# Editing an antibody interface against an Anaerovibrio cation transporter

The target was a cation transporter from Anaerovibrio, possibly a single domain of the full protein, and the binder was an antibody Fv. Every structure and effect on binding described here came from computation, not experiment.

Target sequence: MKKNIKLDGLDCAVCAGKMEDGISKLEGVKSCKISYMSQRMIIDVEDGSYDTVMKSAKKIIHDLEPDVIING

Starting antibody: VH: QVQLVESGGGVVQPGRSLRLSCAASGFTFSRYNSHWVRQAPGKGLEWVAVILSSGGSTSYIESVKGRFTISRDNSKNTLYLQMNSLRVEDTAVYYCALHEITSGGTLQNWGQGTLVTVSS VL: DVVMTQSPLSLAVTLGQPASISCRSTQSLLLDEDNSALNWFQQRPGQSPRRLIYKGSHLASGVPDRFSGSESGTDFTLKISRVEAEDVGLYYCMQTFENTPTFGQGTKVEIK

Co-folded model of the target and the binder:
């Protein structure tokens, strides 16, 4: 299941890379790409894993950039 | 009226350094990500680097990493490109350009460019 | 990196006739159902580039409506409905979906 999620206020290239790395390692994540340029996270998760993955992904994102608004 | 004016280009030998400036006026510079884009004579456009609006985050194409440093001074509305260890293949017109961070579109405003020639 | 491939690389057009320039991306640039992170720029001889189209199909301010952008999957098209003398120059597509923006090779438009 592939989702395109807007990350409002993402303006740190290093942080985006760290988010991408951390989220890609979560169980149930097939792939994750985060772009500060388009302010998007493209995440592909195993079916049935979305809610669990997103809870963990939101924590990773907010630990790195607390002011980012996640629309997903 | 939005204006971007590049300066600092010139002719230099390989291995030397140049510092480019881009003076911005007519808008709130601190709200924009700022980019350098170059164009070698008779060639296409090549993105070089970006510095995000806060000045804390930068990104570069691989061929200039370790040699070029993009920076900004929001109090002076100025973007900089420090170019060290210049090579012949860095010869190009260098443009500064703006990116409003809320947009999926980018490089909405461009300067007139400054020519950098690297030759022995 | 995302590779943007333009075709043709050179285009000679009769004044008043339509012109079409294609750009293909190696991956999706979709931001949402209606918008893609794909931009078109024009560079007239001796001038800096200017933005024509952003978000795949949105006309930039001050650009004549004879220019339009469209897309199908990863294929993008810039159309000029009736070419005028001032449309001579280089045209570039550029993706801004990934963190390293990339341009197509450029298309030179000339009047024959």
């Amino acid at each position: 299941m592939k989702k395109n999620i807007k990350l409002d206020g993402l303006d740190c290239a290093v942080c985006a890379g760290k988010m991408e790395d951390g989220i890609s390692k979560l169980e149930g994540v097939k792939s994750c790409k985060i772009s500060y340029m388009s302010q998007r996270m493209i995440i592909d998760v195993e079916d049935g894993s979305y809610d669990t993955v997103m809870k963990s992904a939101k924590k990773i994102i907010h630990d790195l950039e607390p002011d980012v608004i996640i629309n997903g | 009226q939005v204006q971007l004016v590049e300066s600092g280009g010139g002719v230099v030998q390989p291995g030397r350094s140049l510092r480019l400036s881009c003076a911005a006026s007519g808008f709130t510079f601190s709200r924009y990500n700022s980019h350098w884009v170059r164009q070698a004579p008779g060639k296409g456009l090549e993105w070089v680097a970006v510095i995000l609006s806060s000045g804390g985050s930068t990104s570069y194409i691989e061929s200039v990493k370790g040699r070029f440093t993009i920076s900004r001074d929001n109090s002076k509305n100025t973007l900089y490109l420090q170019m060290n260890s210049l090579r012949v293949e860095d010869t190009a017109v260098y443009y500064c350009a703006l990116h409003e961070i809320t947009s999926g579109g980018t490089l909405q405003n461009w300067g007139q460019g400054t020519l950098v020639t690297v030759s022995s | 990196d995302v590779v943007m491939t333009q075709s043709p690389l050179s285009l000679a057009v009769t004044l008043g006739q339509p012109a079409s320039i294609s750009c293909r991306s190696t991956q999706s640039l979709l931001l949402d159902e209606d918008n893609s992170a794909l931009n078109w720029f024009q560079q007239r001889p001796g001038q800096s580039p200017r933005r024509l189209i952003y978000k795949g199909s949105h006309l930039a301010s001050g650009v004549p409506d004879r220019f339009s952008g469209s897309e199908s999957g990863t294929d993008f098209t810039l159309k000029i409905s009736r070419v005028e003398a001032e449309d001579v120059g280089l045209y570039y597509c550029m993706q801004t979906f990934e963190n390293t923006p990339t341009f197509g090779q450029g298309t030179k438009v000339e009047i024959k």

The site centred on target residues I34 to R40, including Y36 and M37. On one side lay D11, C12 and A13, with the acidic E65 and D67 nearby; on the other lay N4, K33 and I42. Residues are numbered sequentially along each chain, not by an antibody scheme. Each mutant was made from, and compared with, the best design so far, called the template.

## The light-chain loops

The first mutant combined light-chain L31N, T96R and N99Q. L31 had packed on target R40 and hydrogen-bonded to it through the backbone, while T96 had only grazed target M37 and S38. N99 had packed on target S35 and Y36 within a web of hydrogen bonds running from I34 to M37. The computed verdict was detrimental. No reliable pose emerged, and the loss could not be assigned to any one edit.

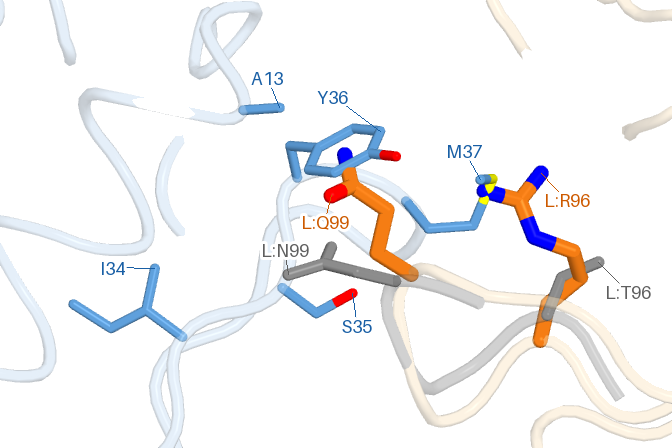
Light-chain N99Q and T96R near target I34 to M37, with the mutant laid onto the template's pose; old side chains are gray, new ones orange and target residues blue. Throughout, dashed lines are the polar contacts of just the one model drawn; the text counts only contacts that most of the models share.

Light-chain N99W changed only the asparagine that had bonded along target I34 to M37. Predicted binding weakened relative to the template. The complex could not be modelled with confidence, perhaps because a bulky indole cannot reproduce the close hydrogen bonding of a small amide.

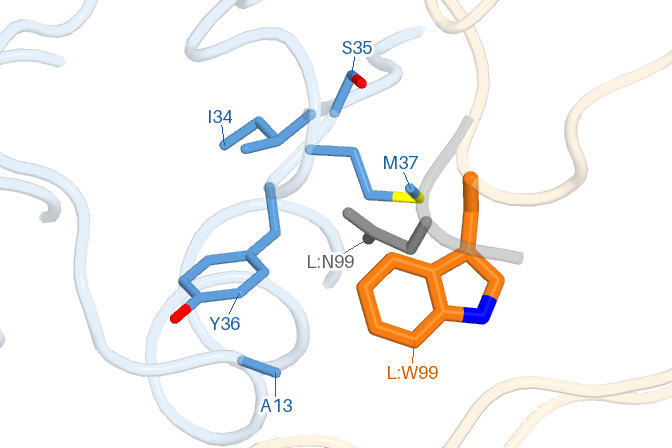
Light-chain N99W beside target I34, S35, Y36 and M37.

## CDR-H2

Heavy-chain G55R placed a long, basic side chain where glycine had made no consistent contact. Following this edit, the target was predicted to be bound better than by the template. R55 formed a salt bridge with target E65, and heavy-chain S54 and S59 gained hydrogen bonds to target D11 and Y36, respectively. Positive charge probably suited this acidic edge of the site. The mutant became the template.

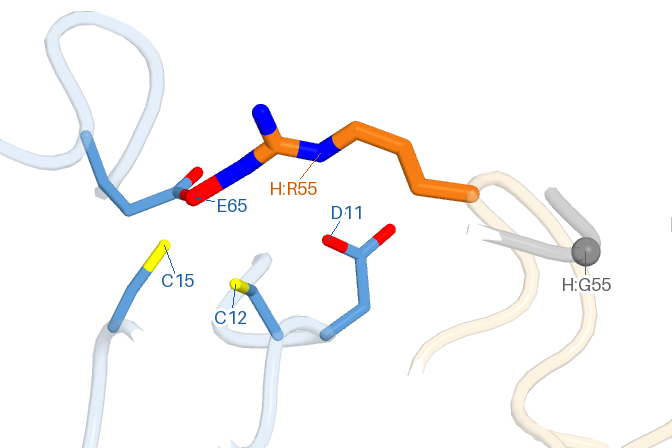
Heavy-chain G55R with target D11, C12, C15 and E65.

## Around the target's central loop

Light-chain P101W replaced a proline that had rested against target M37. The expectation from modelling was that it greatly weakened binding. No dependable pose was found. Tryptophan may have crowded the methionine, or CDR-L3 may have needed proline's rigidity.

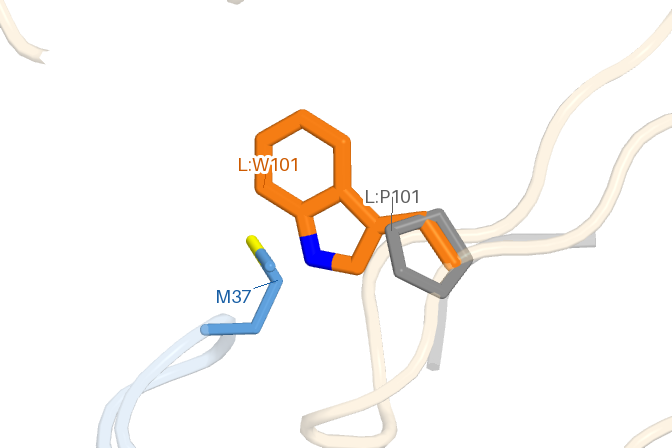
Light-chain P101W near target M37, with the mutant laid onto the template's pose.

Light-chain N99D exchanged the amide bonded to target I34 through M37 for a carboxylate of similar size. The predicted effect was detrimental, and the pose was uncertain. Aspartate's side chain cannot donate hydrogen bonds as asparagine's does, which may have mattered in this template.

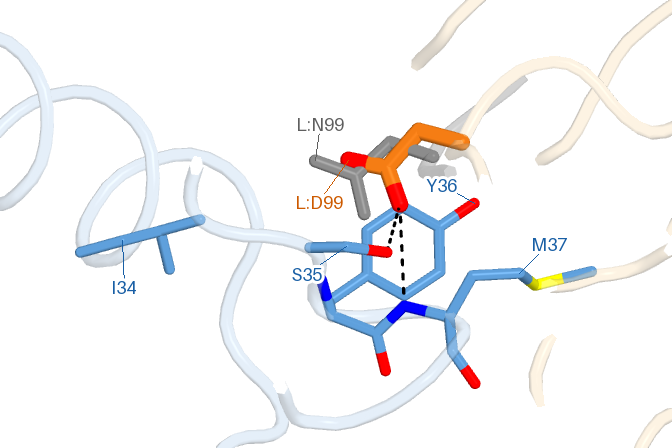
Light-chain N99D beside target I34 to M37.

Light-chain N99S shortened the same side chain that had bonded to target S35 and the surrounding backbone. Computed binding was weaker than the template's. S99 retained only packing and a backbone hydrogen bond with target Y36, and heavy-chain S59 lost its bond to that tyrosine. Serine was probably too short to span the segment.

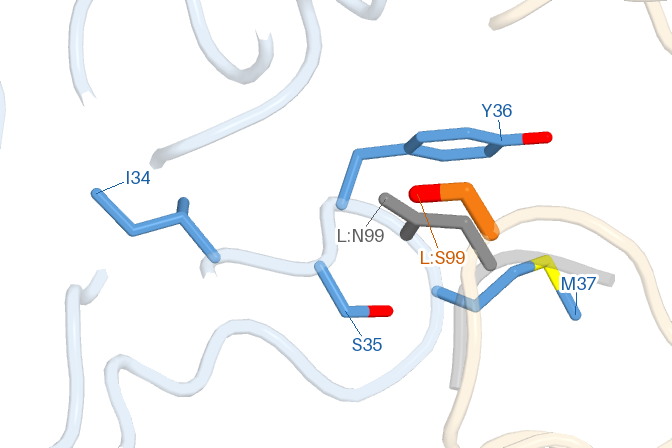
Light-chain N99S beside target I34 to M37.

Light-chain F97H altered a residue whose ring had packed on target S38, R40 and I42 and whose backbone had bonded to S35 and S38. The mutant was predicted to hold the target less well than the template did. H97 kept both backbone bonds but packed only on I42, suggesting that the larger, less polar phenyl ring covered this surface better.

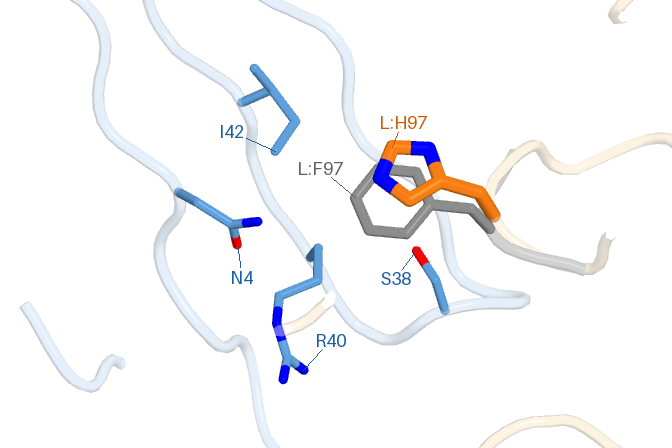
Light-chain F97H with target N4, S38, R40 and I42.

Heavy-chain V50H replaced a valine that had lain against target Y36. The edit was expected to weaken binding. It yielded no trustworthy pose, possibly because a larger, polar ring fitted poorly beside the tyrosine.

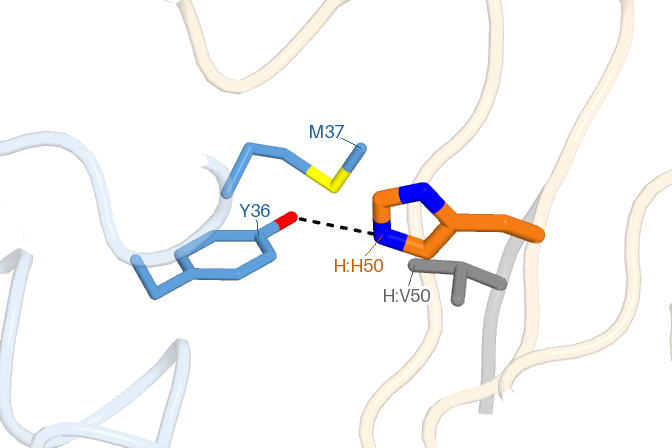
Heavy-chain V50H near target Y36 and M37.

Light-chain T96W enlarged a residue that had merely brushed target M37 and S38. The computed verdict was essentially neutral. W96 packed on both residues, while heavy-chain R55 added a salt bridge to target D11 and packing on E65. The extra contacts brought no clear predicted gain, and the template was retained.

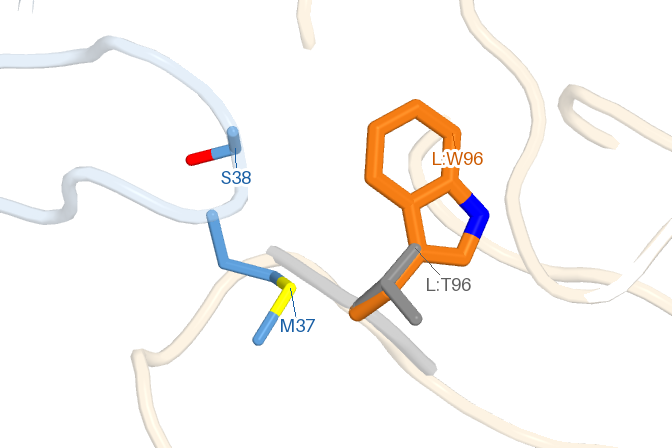
Light-chain T96W with target M37 and S38.

Heavy-chain H35M and I101K were introduced together. H35 had packed on target M37, whereas I101 had lacked any steady contact. Predicted binding improved relative to the template. M35 still packed on M37, and K101 lightly touched target Q39. A flexible, nonpolar neighbour may have suited the target's methionine, but neither edit was tested alone. Both were carried forward.

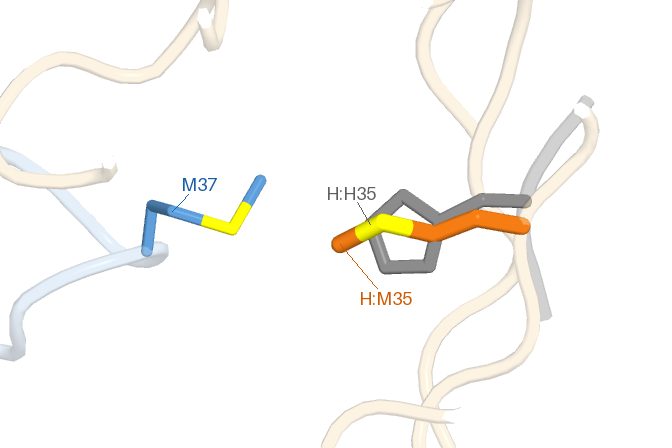
Heavy-chain H35M against target M37.

Light-chain T96S removed a methyl group from the threonine that skimmed target M37 and S38. With this edit, the target was predicted to be bound better than by the template. S96 made the same marginal contacts, and light-chain N99 lost its hydrogen bond to the M37 backbone, so the contacts did not explain the gain. This mutant became the template.

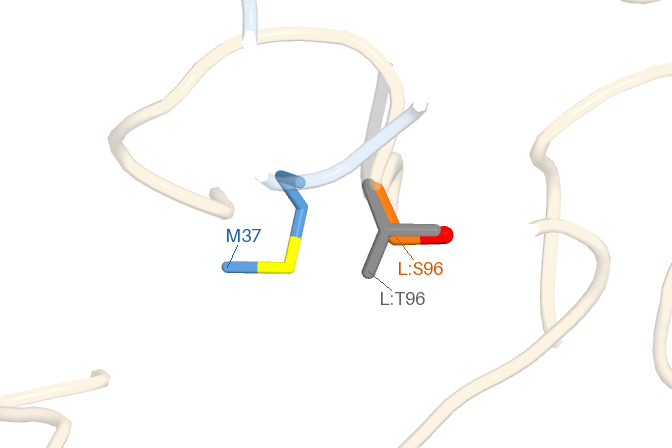
Light-chain T96S near target M37.

## Both flanks of the site

The next mutant combined heavy-chain L52F and S59N with light-chain L31N. L52 had packed on target D11, C12 and Y36, and S59 on Y36; L31 had packed on S38 and R40, with a backbone bond to R40. Modelling indicated that the combination greatly weakened binding.

Polar contacts actually appeared: N59 bonded to target Y36, the N31 backbone to N4, and light-chain D32 and E98 formed salt bridges with R40 and K33, respectively. However, F52 no longer packed on C12, light-chain F97 lost its packing on S38 and R40, and heavy-chain S54 lost its backbone bond to D11. The poorer fit may have outweighed the new bonds, although no single edit could be blamed.

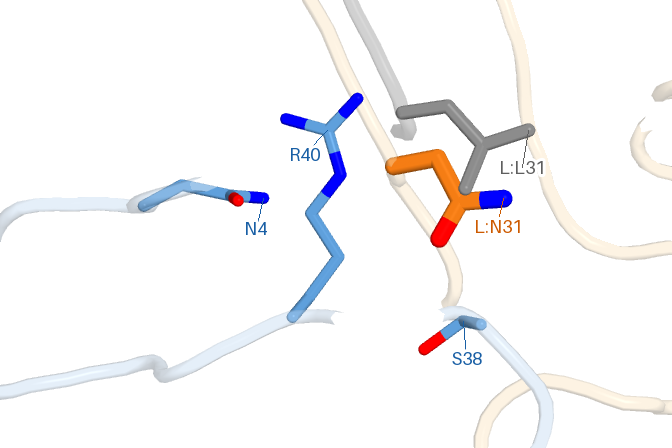
Light-chain L31N with target N4, S38 and R40.

Heavy-chain S54H was combined with light-chain S96E and F97N. S54 had hydrogen-bonded to target D11, S96 had grazed M37 and S38, and F97 had covered S38, R40 and I42. The computed verdict was strongly detrimental, with no credible pose. Removing the phenyl ring was a plausible contributor, given the F97H result, but the edits were not separated.

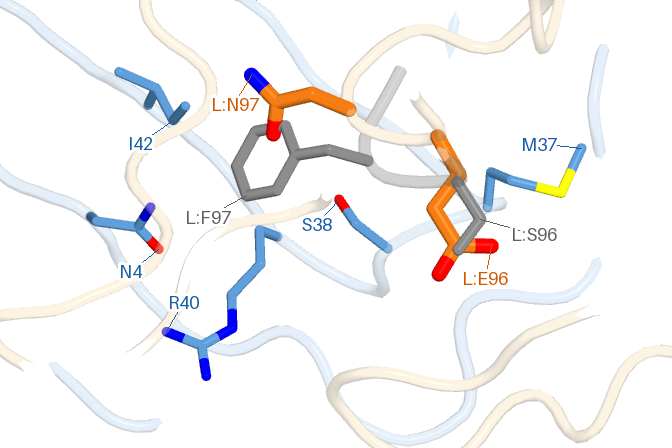
Light-chain F97N and S96E near target M37, S38, R40 and I42.

Another mutant joined heavy-chain N33F and S54K with light-chain N99D. N33 had scarcely reached target D11, S54 had hydrogen-bonded to it, and N99 had bonded to I34, S35 and Y36. Predicted binding was stronger than the template's, and all three edits were kept.

F33 packed on target D11 and Y36, while K54 kept a backbone bond to D11 and formed a salt bridge with D67. D99 packed on S35 and Y36 and bonded to the backbone of Y36 and M37. Heavy-chain S53 and H99 gained hydrogen bonds to D11 and the M37 backbone, respectively, although the heavy-chain R55 bridge to E65 and the light-chain F97 bond to S35 disappeared. Because N99D alone had fared worse in an earlier template, either the other edits compensated for it or its new surroundings suited it better.

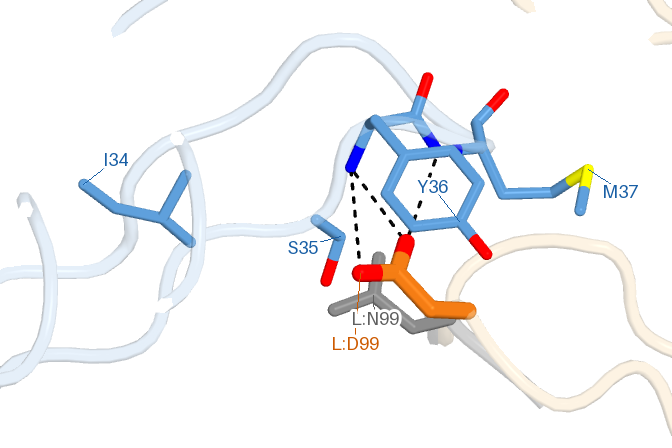
Light-chain N99D beside target I34, S35, Y36 and M37.

Heavy-chain F33I was paired with light-chain L31I. F33 had packed on target D11 and Y36, and L31 had packed on and bonded to R40. The target was predicted to be bound far worse than by the template, and no pose could be assigned confidently. Both replacements were hydrophobic, so loss of the flat ring or branching close to the backbone may have spoiled the fit.

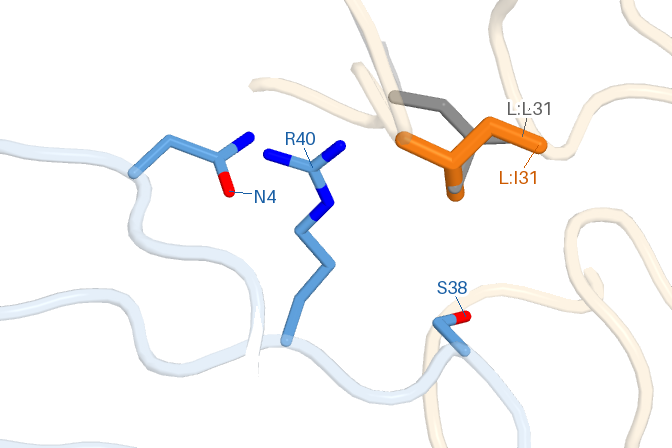
Light-chain L31I near target N4, S38 and R40.

## What the target wants from a binder

The best design carried heavy-chain N33F, H35M, S54K, G55R and I101K, with light-chain T96S and N99D. Its predicted binding was far better than that of the starting antibody, and its interface was modelled with moderate confidence.

Final antibody: VH: QVQLVESGGGVVQPGRSLRLSCAASGFTFSRYFSMWVRQAPGKGLEWVAVILSKRGSTSYIESVKGRFTISRDNSKNTLYLQMNSLRVEDTAVYYCALHEKTSGGTLQNWGQGTLVTVSS VL: DVVMTQSPLSLAVTLGQPASISCRSTQSLLLDEDNSALNWFQQRPGQSPRRLIYKGSHLASGVPDRFSGSESGTDFTLKISRVEAEDVGLYYCMQSFEDTPTFGQGTKVEIK

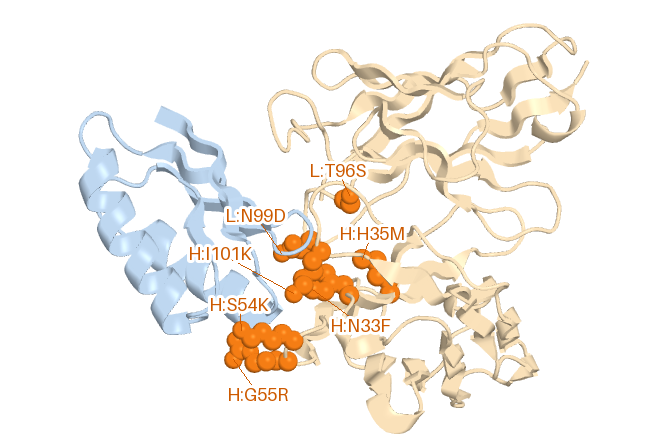
The final complex, with the target pale blue, the binder pale orange and side chains that differ from the start shown as orange spheres.

The predictions favored nonpolar side chains around the target's central pair: heavy-chain F33, V50 and L52 against Y36, and heavy-chain M35 and light-chain P101 against M37. Light-chain F97 and L31 covered the R40 flank, where phenylalanine outperformed histidine at position 97.

They also favored basic residues facing the acidic edge. Heavy-chain G55R was the one such edit to help in isolation, though in the final model the salt bridges ran from heavy-chain K54 to target D67 and from heavy-chain K101 to D11. Opposite them, light-chain E98 paired with target K33.

Along the exposed backbone of target Y36 and M37, light-chain position 99 suited a compact hydrogen-bonding side chain: asparagine, or aspartate in the final context. Serine did best at light-chain position 96, for no evident reason. The predictions argued against tryptophan at light-chain 99 or 101, serine at light-chain 99, histidine at heavy-chain 50, and giving up close packing merely to add polar contacts.